User: Which surface of the target, a STAS domain-containing protein from Planobispora rosea, does this nanobody cover?

Target: MHRRTSPVRRFAVRSDLTAVVLDAAGVPFCDSVGLSALIGVLKQSQAAHKRLALSGVHGTLARLLALTGLAQAFEIHDDVQQAIQAIQAAGSGA

Starting nanobody: DVQLQESGGGLVQAGGSLRLSCAASGSILSLLSIGWWRQAPGKEREFVARIVSASYTQLADSVKGRFTISIDSAENTLALQMNRLKPEDTAVYYCFALNDSRYWGQGTQVTVSS

Computed backbone of the complex, before any changes:
């Protein structure tokens, strides 16, 4: 008997209007539907000329990105603070 | 399908410079990622540099400050400017693109003599 469980997907956005951080630390499970949604967010950020960074990628999301090779499409940091610091470092030169 | 063609490899003395180019069959700006990897004899292919979605470039720690990656949208080419080359930079350099799948060029040899 196959029982479906609802994956919990959580996105946290911290930005000025030019950058978005998605915090995946609270996302214990991700499937192909979740990955497709993440690619959709990436394409929306490209169209809006906004920088997108992921943080806290782990568990099944990390496995899925590695298996598909799609990790190469994303800016990935260990945690939210490192992602914010990377974004702020790029802006401080202006 | 994305077709990639590298050029600009060759023999150069240590401390010298070389510029690699990668021509793509479709618009480079429509790709999810484009970049360079390299493979030295007897070693696994390793990351060198990539451009991700509009505003993010990443370089491997071993090449930061020496290499620069850029897109020429008018020529639809990816470039890798390699300065202060070292013998350990000797490798076959591959253009890499990510879209609906992963795409690789055939590679261009870079040889840095001491």
């Amino acid at each position: 008997m196959h029982r479906r469980t609802s994956p919990v997907r959580r996105f946290a956005v911290r930005s000025d209007l030019t950058a978005v951080v998605l915090d995946a630390a609270g996302v214990p499970f991700c499937d192909s539907v979740g990955l497709s949604a993440l690619i959709g967010v990436l394409k929306q950020s490209q169209a809006a000329h906004k920088r997108l960074a992921l943080s806290g990628v782990h568990g099944t999301l990390a496995r899925l990105l590695a298996l598909t090779g799609l990790a190469q499409a994303f800016e990935i940091h260990d945690d939210v603070q490192q992602a914010i610091q990377a974004i702020q470092a790029a802006g401080s030169g202006a | 399908d994305v077709q990639l063609q590298e050029s600009g490899g060759g023999l150069v003395q240590a401390g010298g410079s070389l510029r690699l180019s990668c021509a793509a069959s479709g618009s480079i700006l429509s790709l999810l990622s484009i970049g360079w990897w390299r493979q030295a004899p007897g070693k696994e292919r390793e990351f060198v540099a990539r451009i991700v979605s509009a505003s993010y470039t990443q370089l491997a720690d071993s090449v930061k400050g020496r290499f620069t990656i850029s897109i020429d949208s008018a020529e639809n080419t990816l470039a890798l400017q390699m300065n202060r080359l070292k013998p350990e930079d000797t490798a076959v350099y591959y253009c890499f693109a990510l879209n609906d799948s992963r795409y690789w060029g055939q590679g261009t040899q870079v040889t840095v003599s001491s």

Expert: It covers helical patches around the target's K43 and Q72, the loop bearing F74 and E75, and the strand residue R51. Numbering is sequential along each chain, not by an antibody scheme. Every structure and binding effect here is computed rather than measured. Each variant is compared with its parent, the best design so far.

User: In CDR2, the binder's R50 rests on target Q72 and hydrogen-bonds to the backbone of Q72 and F74, while S55 grazes R51. Would R50F with S55Q lose grip?

Expert: Yes, the predicted grip loosens sharply, and no reliable pose emerges. Phenylalanine's side chain cannot donate those hydrogen bonds, a likely cost, though S55Q may contribute.

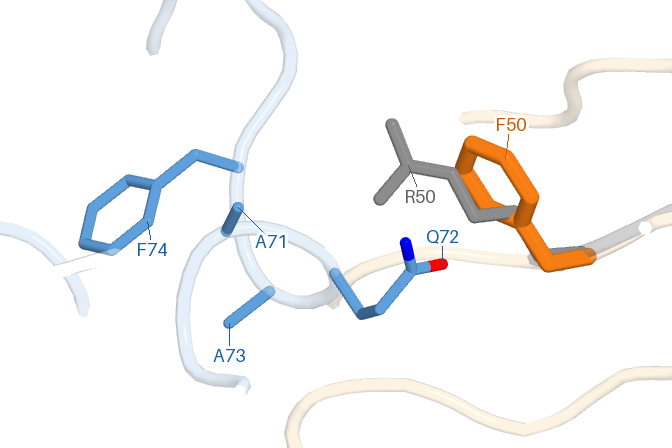
R50F, overlaid on the parent's pose near target Q72 and F74, with the old side chain gray, the new orange and target residues blue. The close-ups each come from a single predicted structure, whose polar contacts are dashed; some don't hold up in repeat predictions, and the text doesn't count them.

User: In CDR1, L32 lies against target K43 and A73, and S33 hydrogen-bonds to Q72's backbone. Is L32R with S33N a gain or a loss?

Expert: Seemingly a large loss, with no dependable modelled placement. Arginine brings positive charge near K43, and asparagine may not fit serine's space; either could be responsible.

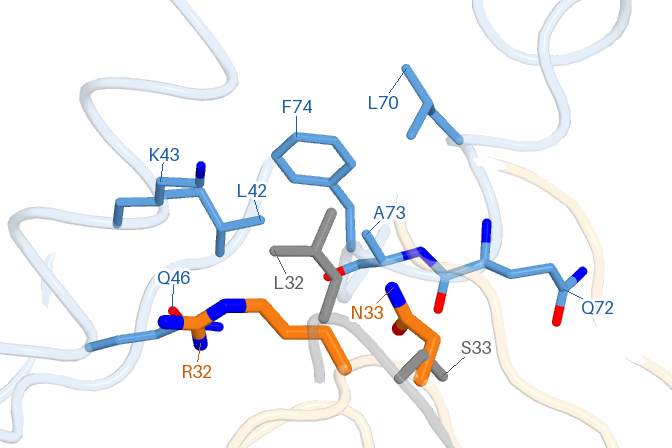
L32R and S33N, overlaid on the parent's pose near target K43, Q72 and A73.

User: S101 in CDR3 has no lasting target contact. Does S101I strengthen the hold?

Expert: No, predicted binding stays roughly where it was. Isoleucine finds no stable partner either, so the starting design remains the parent.

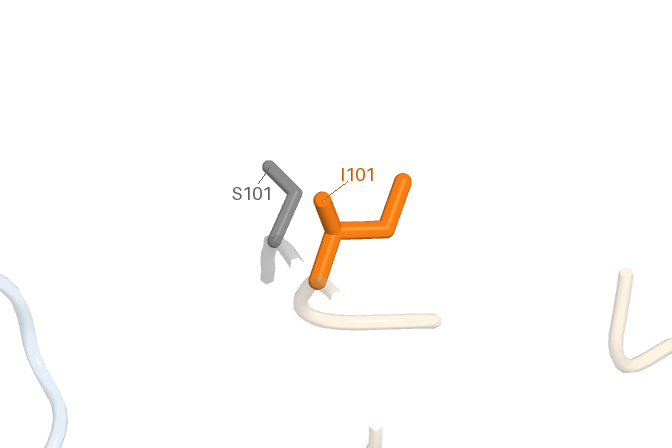
S101I, with no target residue near enough to draw.

User: V52 in CDR2 leans on target F74. Is binding diminished in the V52A variant?

Expert: No, it is predicted to be enhanced, making this the parent. Alanine meets A73 instead, the backbones of binder L29 and L31 gain hydrogen bonds to target Q46, and S33 settles against Q72. The smaller side chain probably lets CDR1 seat closer.

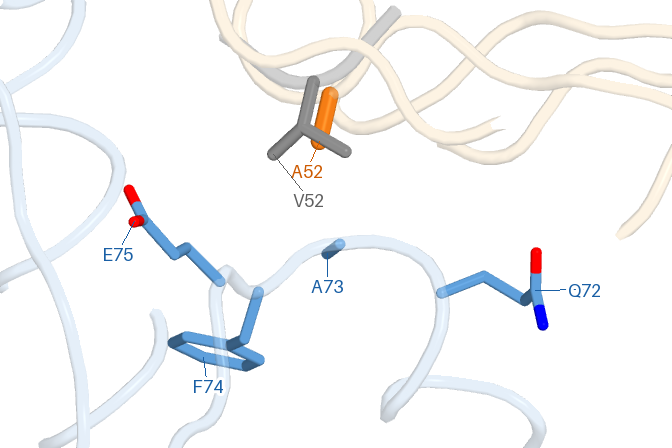
V52A beside target A73 and F74.

User: R50 bonds to the target backbone, and CDR3's L98 sits against target L70, Q72 and A73. How would you classify binding after R50K with L98I?

Expert: Increased, by prediction, and both carry forward. Lysine keeps the backbone bonds and adds one to Q72, while isoleucine keeps leucine's partners. Binder F47 now reaches Q72 and R102 reaches G69, though S33 stops packing against Q72. The fit may be snugger, but neither substitution can be credited alone.

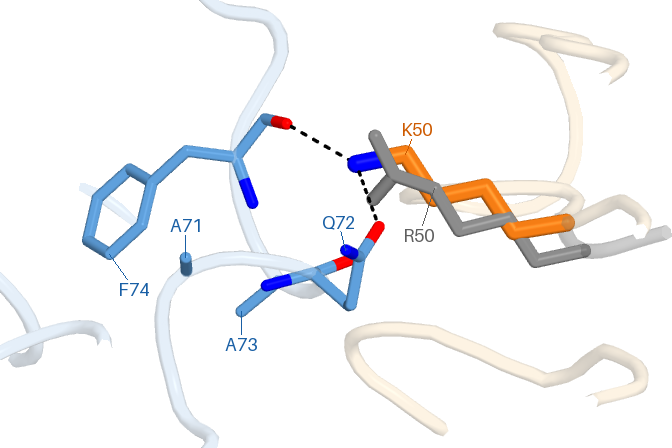
R50K beside target Q72 and F74.

User: The binder's L32 now nestles against target L42, K43 and A73. Would L32P lose grip?

Expert: Yes, the modelled grip loosens greatly. Proline keeps L42 and K43 but loses A73, and new contacts from binder S33 to A73 and N99 to K43 do not compensate. Its short, rigid ring probably fills the patch poorly and constrains CDR1.

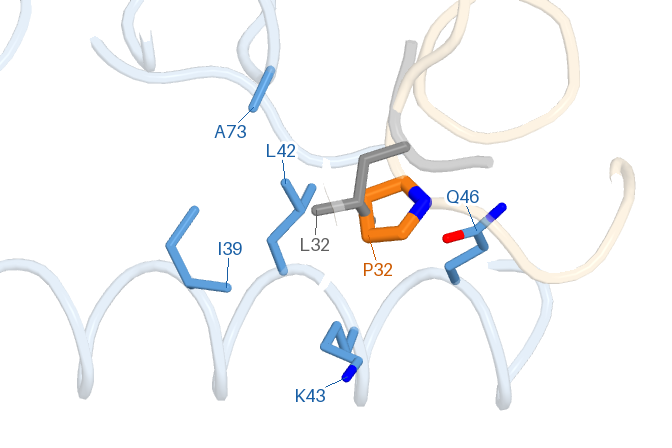
L32P beside target L42, K43 and A73.

User: S53 in CDR2 touches target Q46. Is S53H a gain or a loss?

Expert: Seemingly neither; the prediction is a wash. Histidine trades Q46 for the target's L42 and L52, perhaps an even exchange. The parent stands.

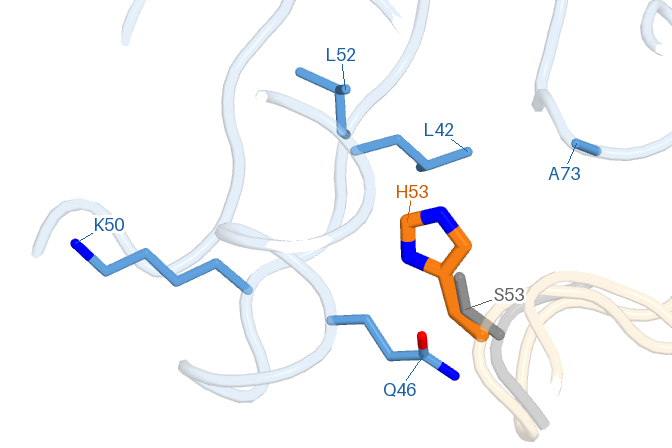
S53H among target L42, Q46 and L52.

User: F96 in CDR3 presses against target Q72. Does F96E strengthen the hold?

Expert: No, predicted binding gets weaker. Glutamate only brushes Q72, suggesting that the broad ring supports this glutamine better than a flexible, charged group.

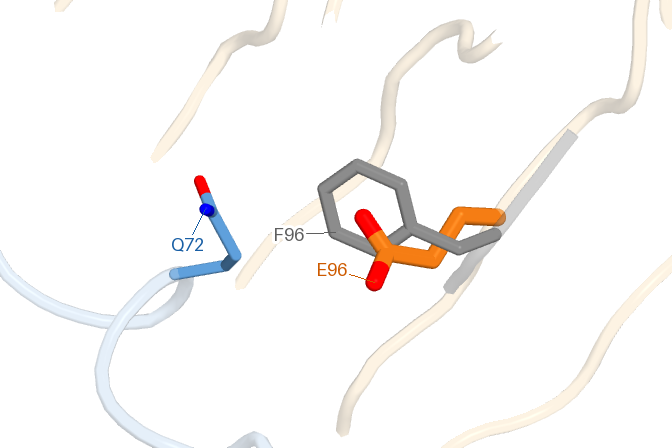
F96E beside target Q72.

User: The binder's S53 contacts target Q46, and S101 now skims L70. Is binding diminished by S53T with S101I?

Expert: No, the prediction is enhanced binding, and this becomes the parent. Threonine keeps Q46 and adds L42, binder A54 meets R51, and I101 still only skims L70. Threonine's extra methyl plausibly helps, as S101I alone changed little, but that was in an earlier parent.

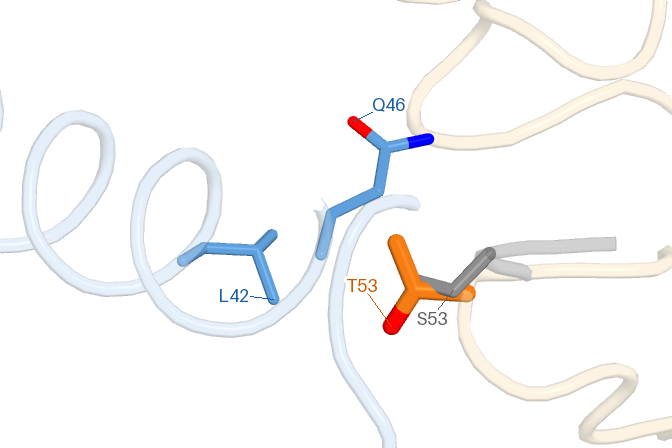
S53T beside target L42 and Q46.

User: The binder's L32 now covers target I39, L42 and K43, while Q58 grazes Q72. How would you classify binding after L32Q with Q58T?

Expert: Greatly decreased in the prediction, which yields no trustworthy pose. A polar amide probably suits this greasy patch badly, consistent with the other position 32 variants, although Q58T is not ruled out.

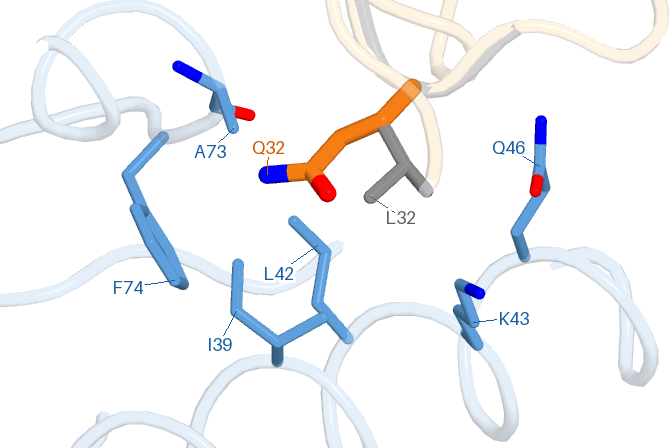
L32Q, overlaid on the parent's pose near target I39, L42 and K43.

User: The binder's S33 bonds to target Q72's backbone, and CDR3's R102 lies on G69. Would S33I with R102N lose grip?

Expert: Yes, the computed grip loosens drastically, leaving the pose uncertain. Isoleucine lacks serine's hydroxyl and asparagine lacks arginine's reach; either might matter.

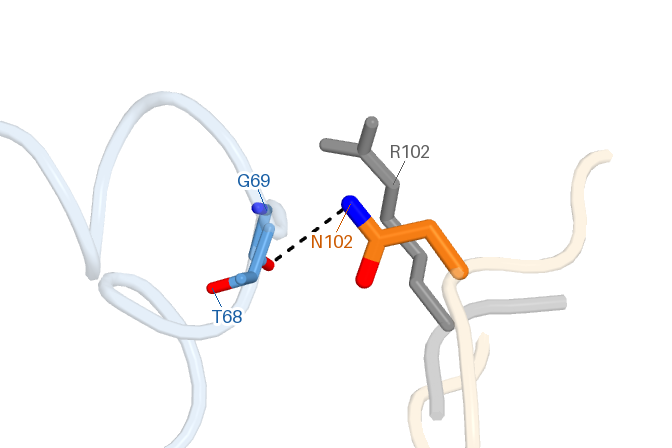
R102N near target T68 and G69.

User: The binder's A52 just touches target A73, and R102 rests on G69. Is A52V with R102Q a gain or a loss?

Expert: Seemingly a large loss, as modelled. Valine contacts A73 and F74, and glutamine stays on G69, adding a hydrogen bond to its backbone. However, binder L32 loses I39 and A54 loses R51. Valine may prop the surfaces apart, in keeping with the V52A result, though R102Q could share the blame.

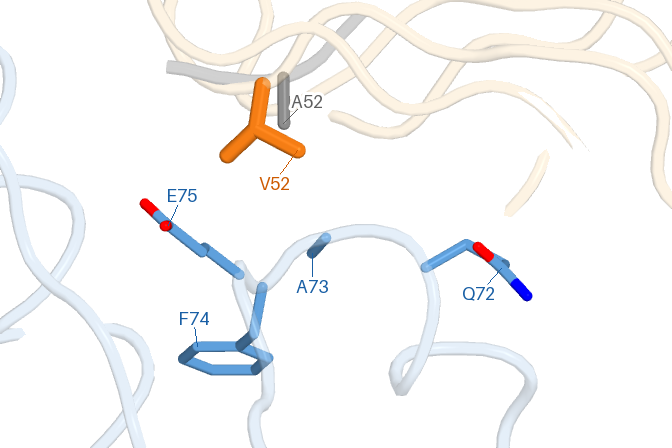
A52V beside target A73 and F74.

User: Take the binder's S33 and R102 again, at target Q72 and G69. Does S33P with R102Q strengthen the hold?

Expert: No, predicted binding gets much weaker, without a convincing pose. Proline cannot donate a hydrogen bond and may distort CDR1, but its effect is entangled with losing the arginine.

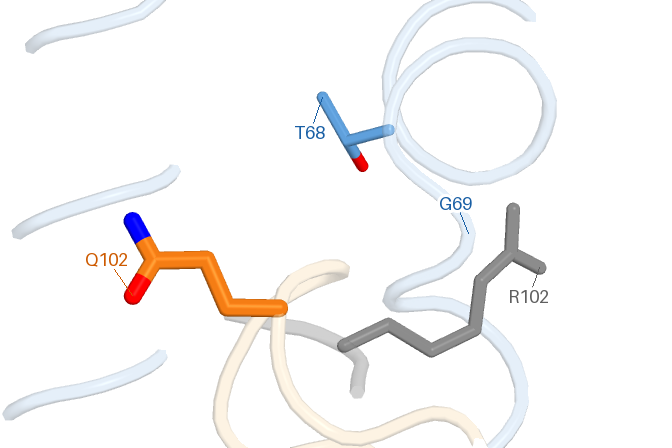
R102Q, overlaid on the parent's pose near target T68 and G69.

User: The binder's A54 sits against target R51, and R102 against G69. Is binding diminished by A54D with R102A?

Expert: Yes, heavily in the prediction, and no placement is reliable. Aspartate might be expected to pair with R51, so charge alone does not explain this. Every variant replacing R102 has fared badly, but each carries another substitution.

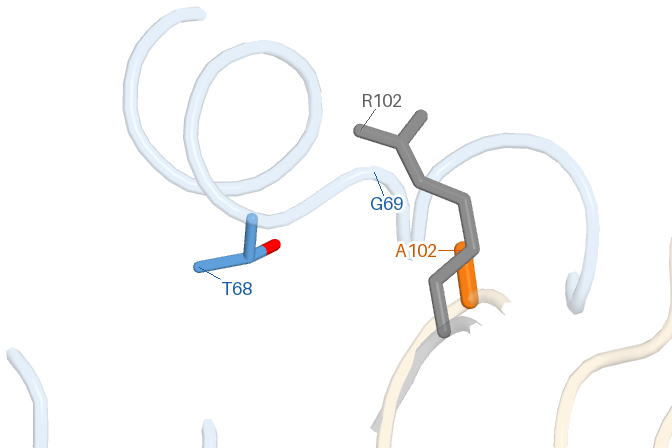
R102A near target T68 and G69.

User: L31 in CDR1 hydrogen-bonds through its backbone to target Q46. How would you classify binding after L31V?

Expert: Essentially unchanged, by prediction, so the parent stays. Valine keeps the bond, presumably because it does not depend on the side chain.

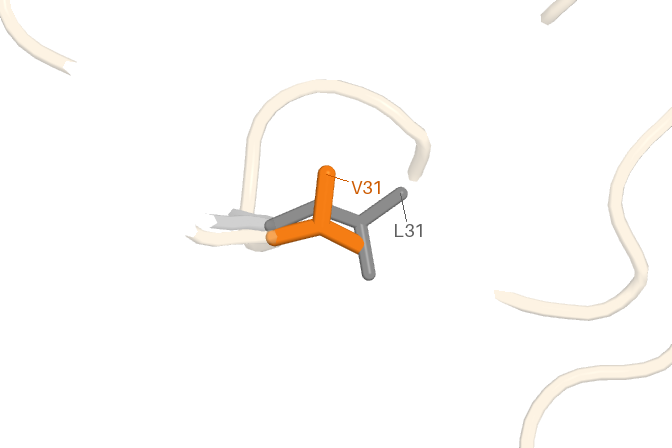
L31V, with no target residue near enough to draw.

User: The binder's S30 brushes target Q46, and K50 bonds to Q72 and to the backbone of Q72 and F74. Would S30N with K50R lose grip?

Expert: No, the predicted grip stays about the same, and the parent is kept. Asparagine still only brushes Q46. Arginine drops the extra Q72 bond but retains both backbone bonds, suggesting that those matter more.

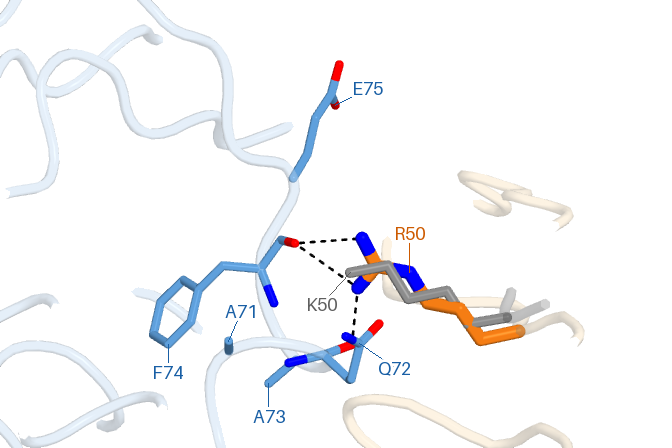
K50R beside target Q72 and F74.

User: Which design is best overall, and what does this target want?

Expert: The best carries R50K, V52A, S53T, L98I and S101I. It is predicted to bind far better than the start, with a confidently modelled interface.

Final nanobody: DVQLQESGGGLVQAGGSLRLSCAASGSILSLLSIGWWRQAPGKEREFVAKIATASYTQLADSVKGRFTISIDSAENTLALQMNRLKPEDTAVYYCFAINDIRYWGQGTQVTVSS

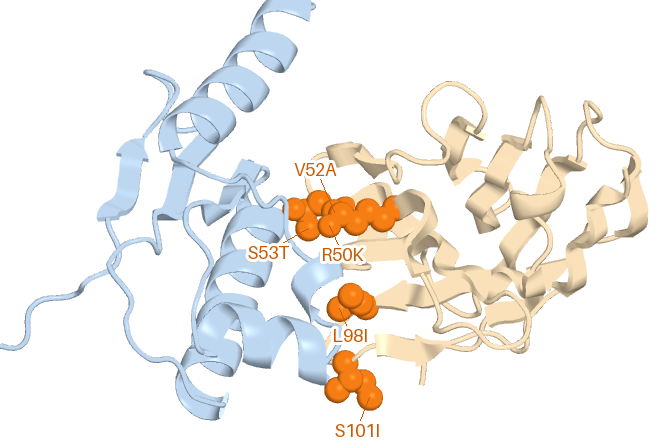
The whole final complex, with the target pale blue, the binder pale orange and side chains differing from the start as orange spheres.

The predictions favor surrounding target Q72. At binder position 50, lysine or arginine bonds to the backbone of Q72 and F74. Phenylalanine at 96 and an aliphatic residue at 98 press against Q72, joined by framework W37 and F47. Along the neighboring helix, the predictions favor leucine at 32 on I39, L42 and K43, and probably threonine at 53 on L42 and Q46. Position 52 does best with a small alanine.

The binder's S33, A54 and R102 seem worth keeping, though none was changed alone. Its D100 forms a salt bridge with target K43 and its Y56 rests on E75, both untested. Positions 30, 31 and 101 appear more forgiving. The predictions argue against proline at 32, valine at 52 and glutamate at 96, and more tentatively against polar residues at 32 or losing the hydrogen-bond donors at 33 and 50.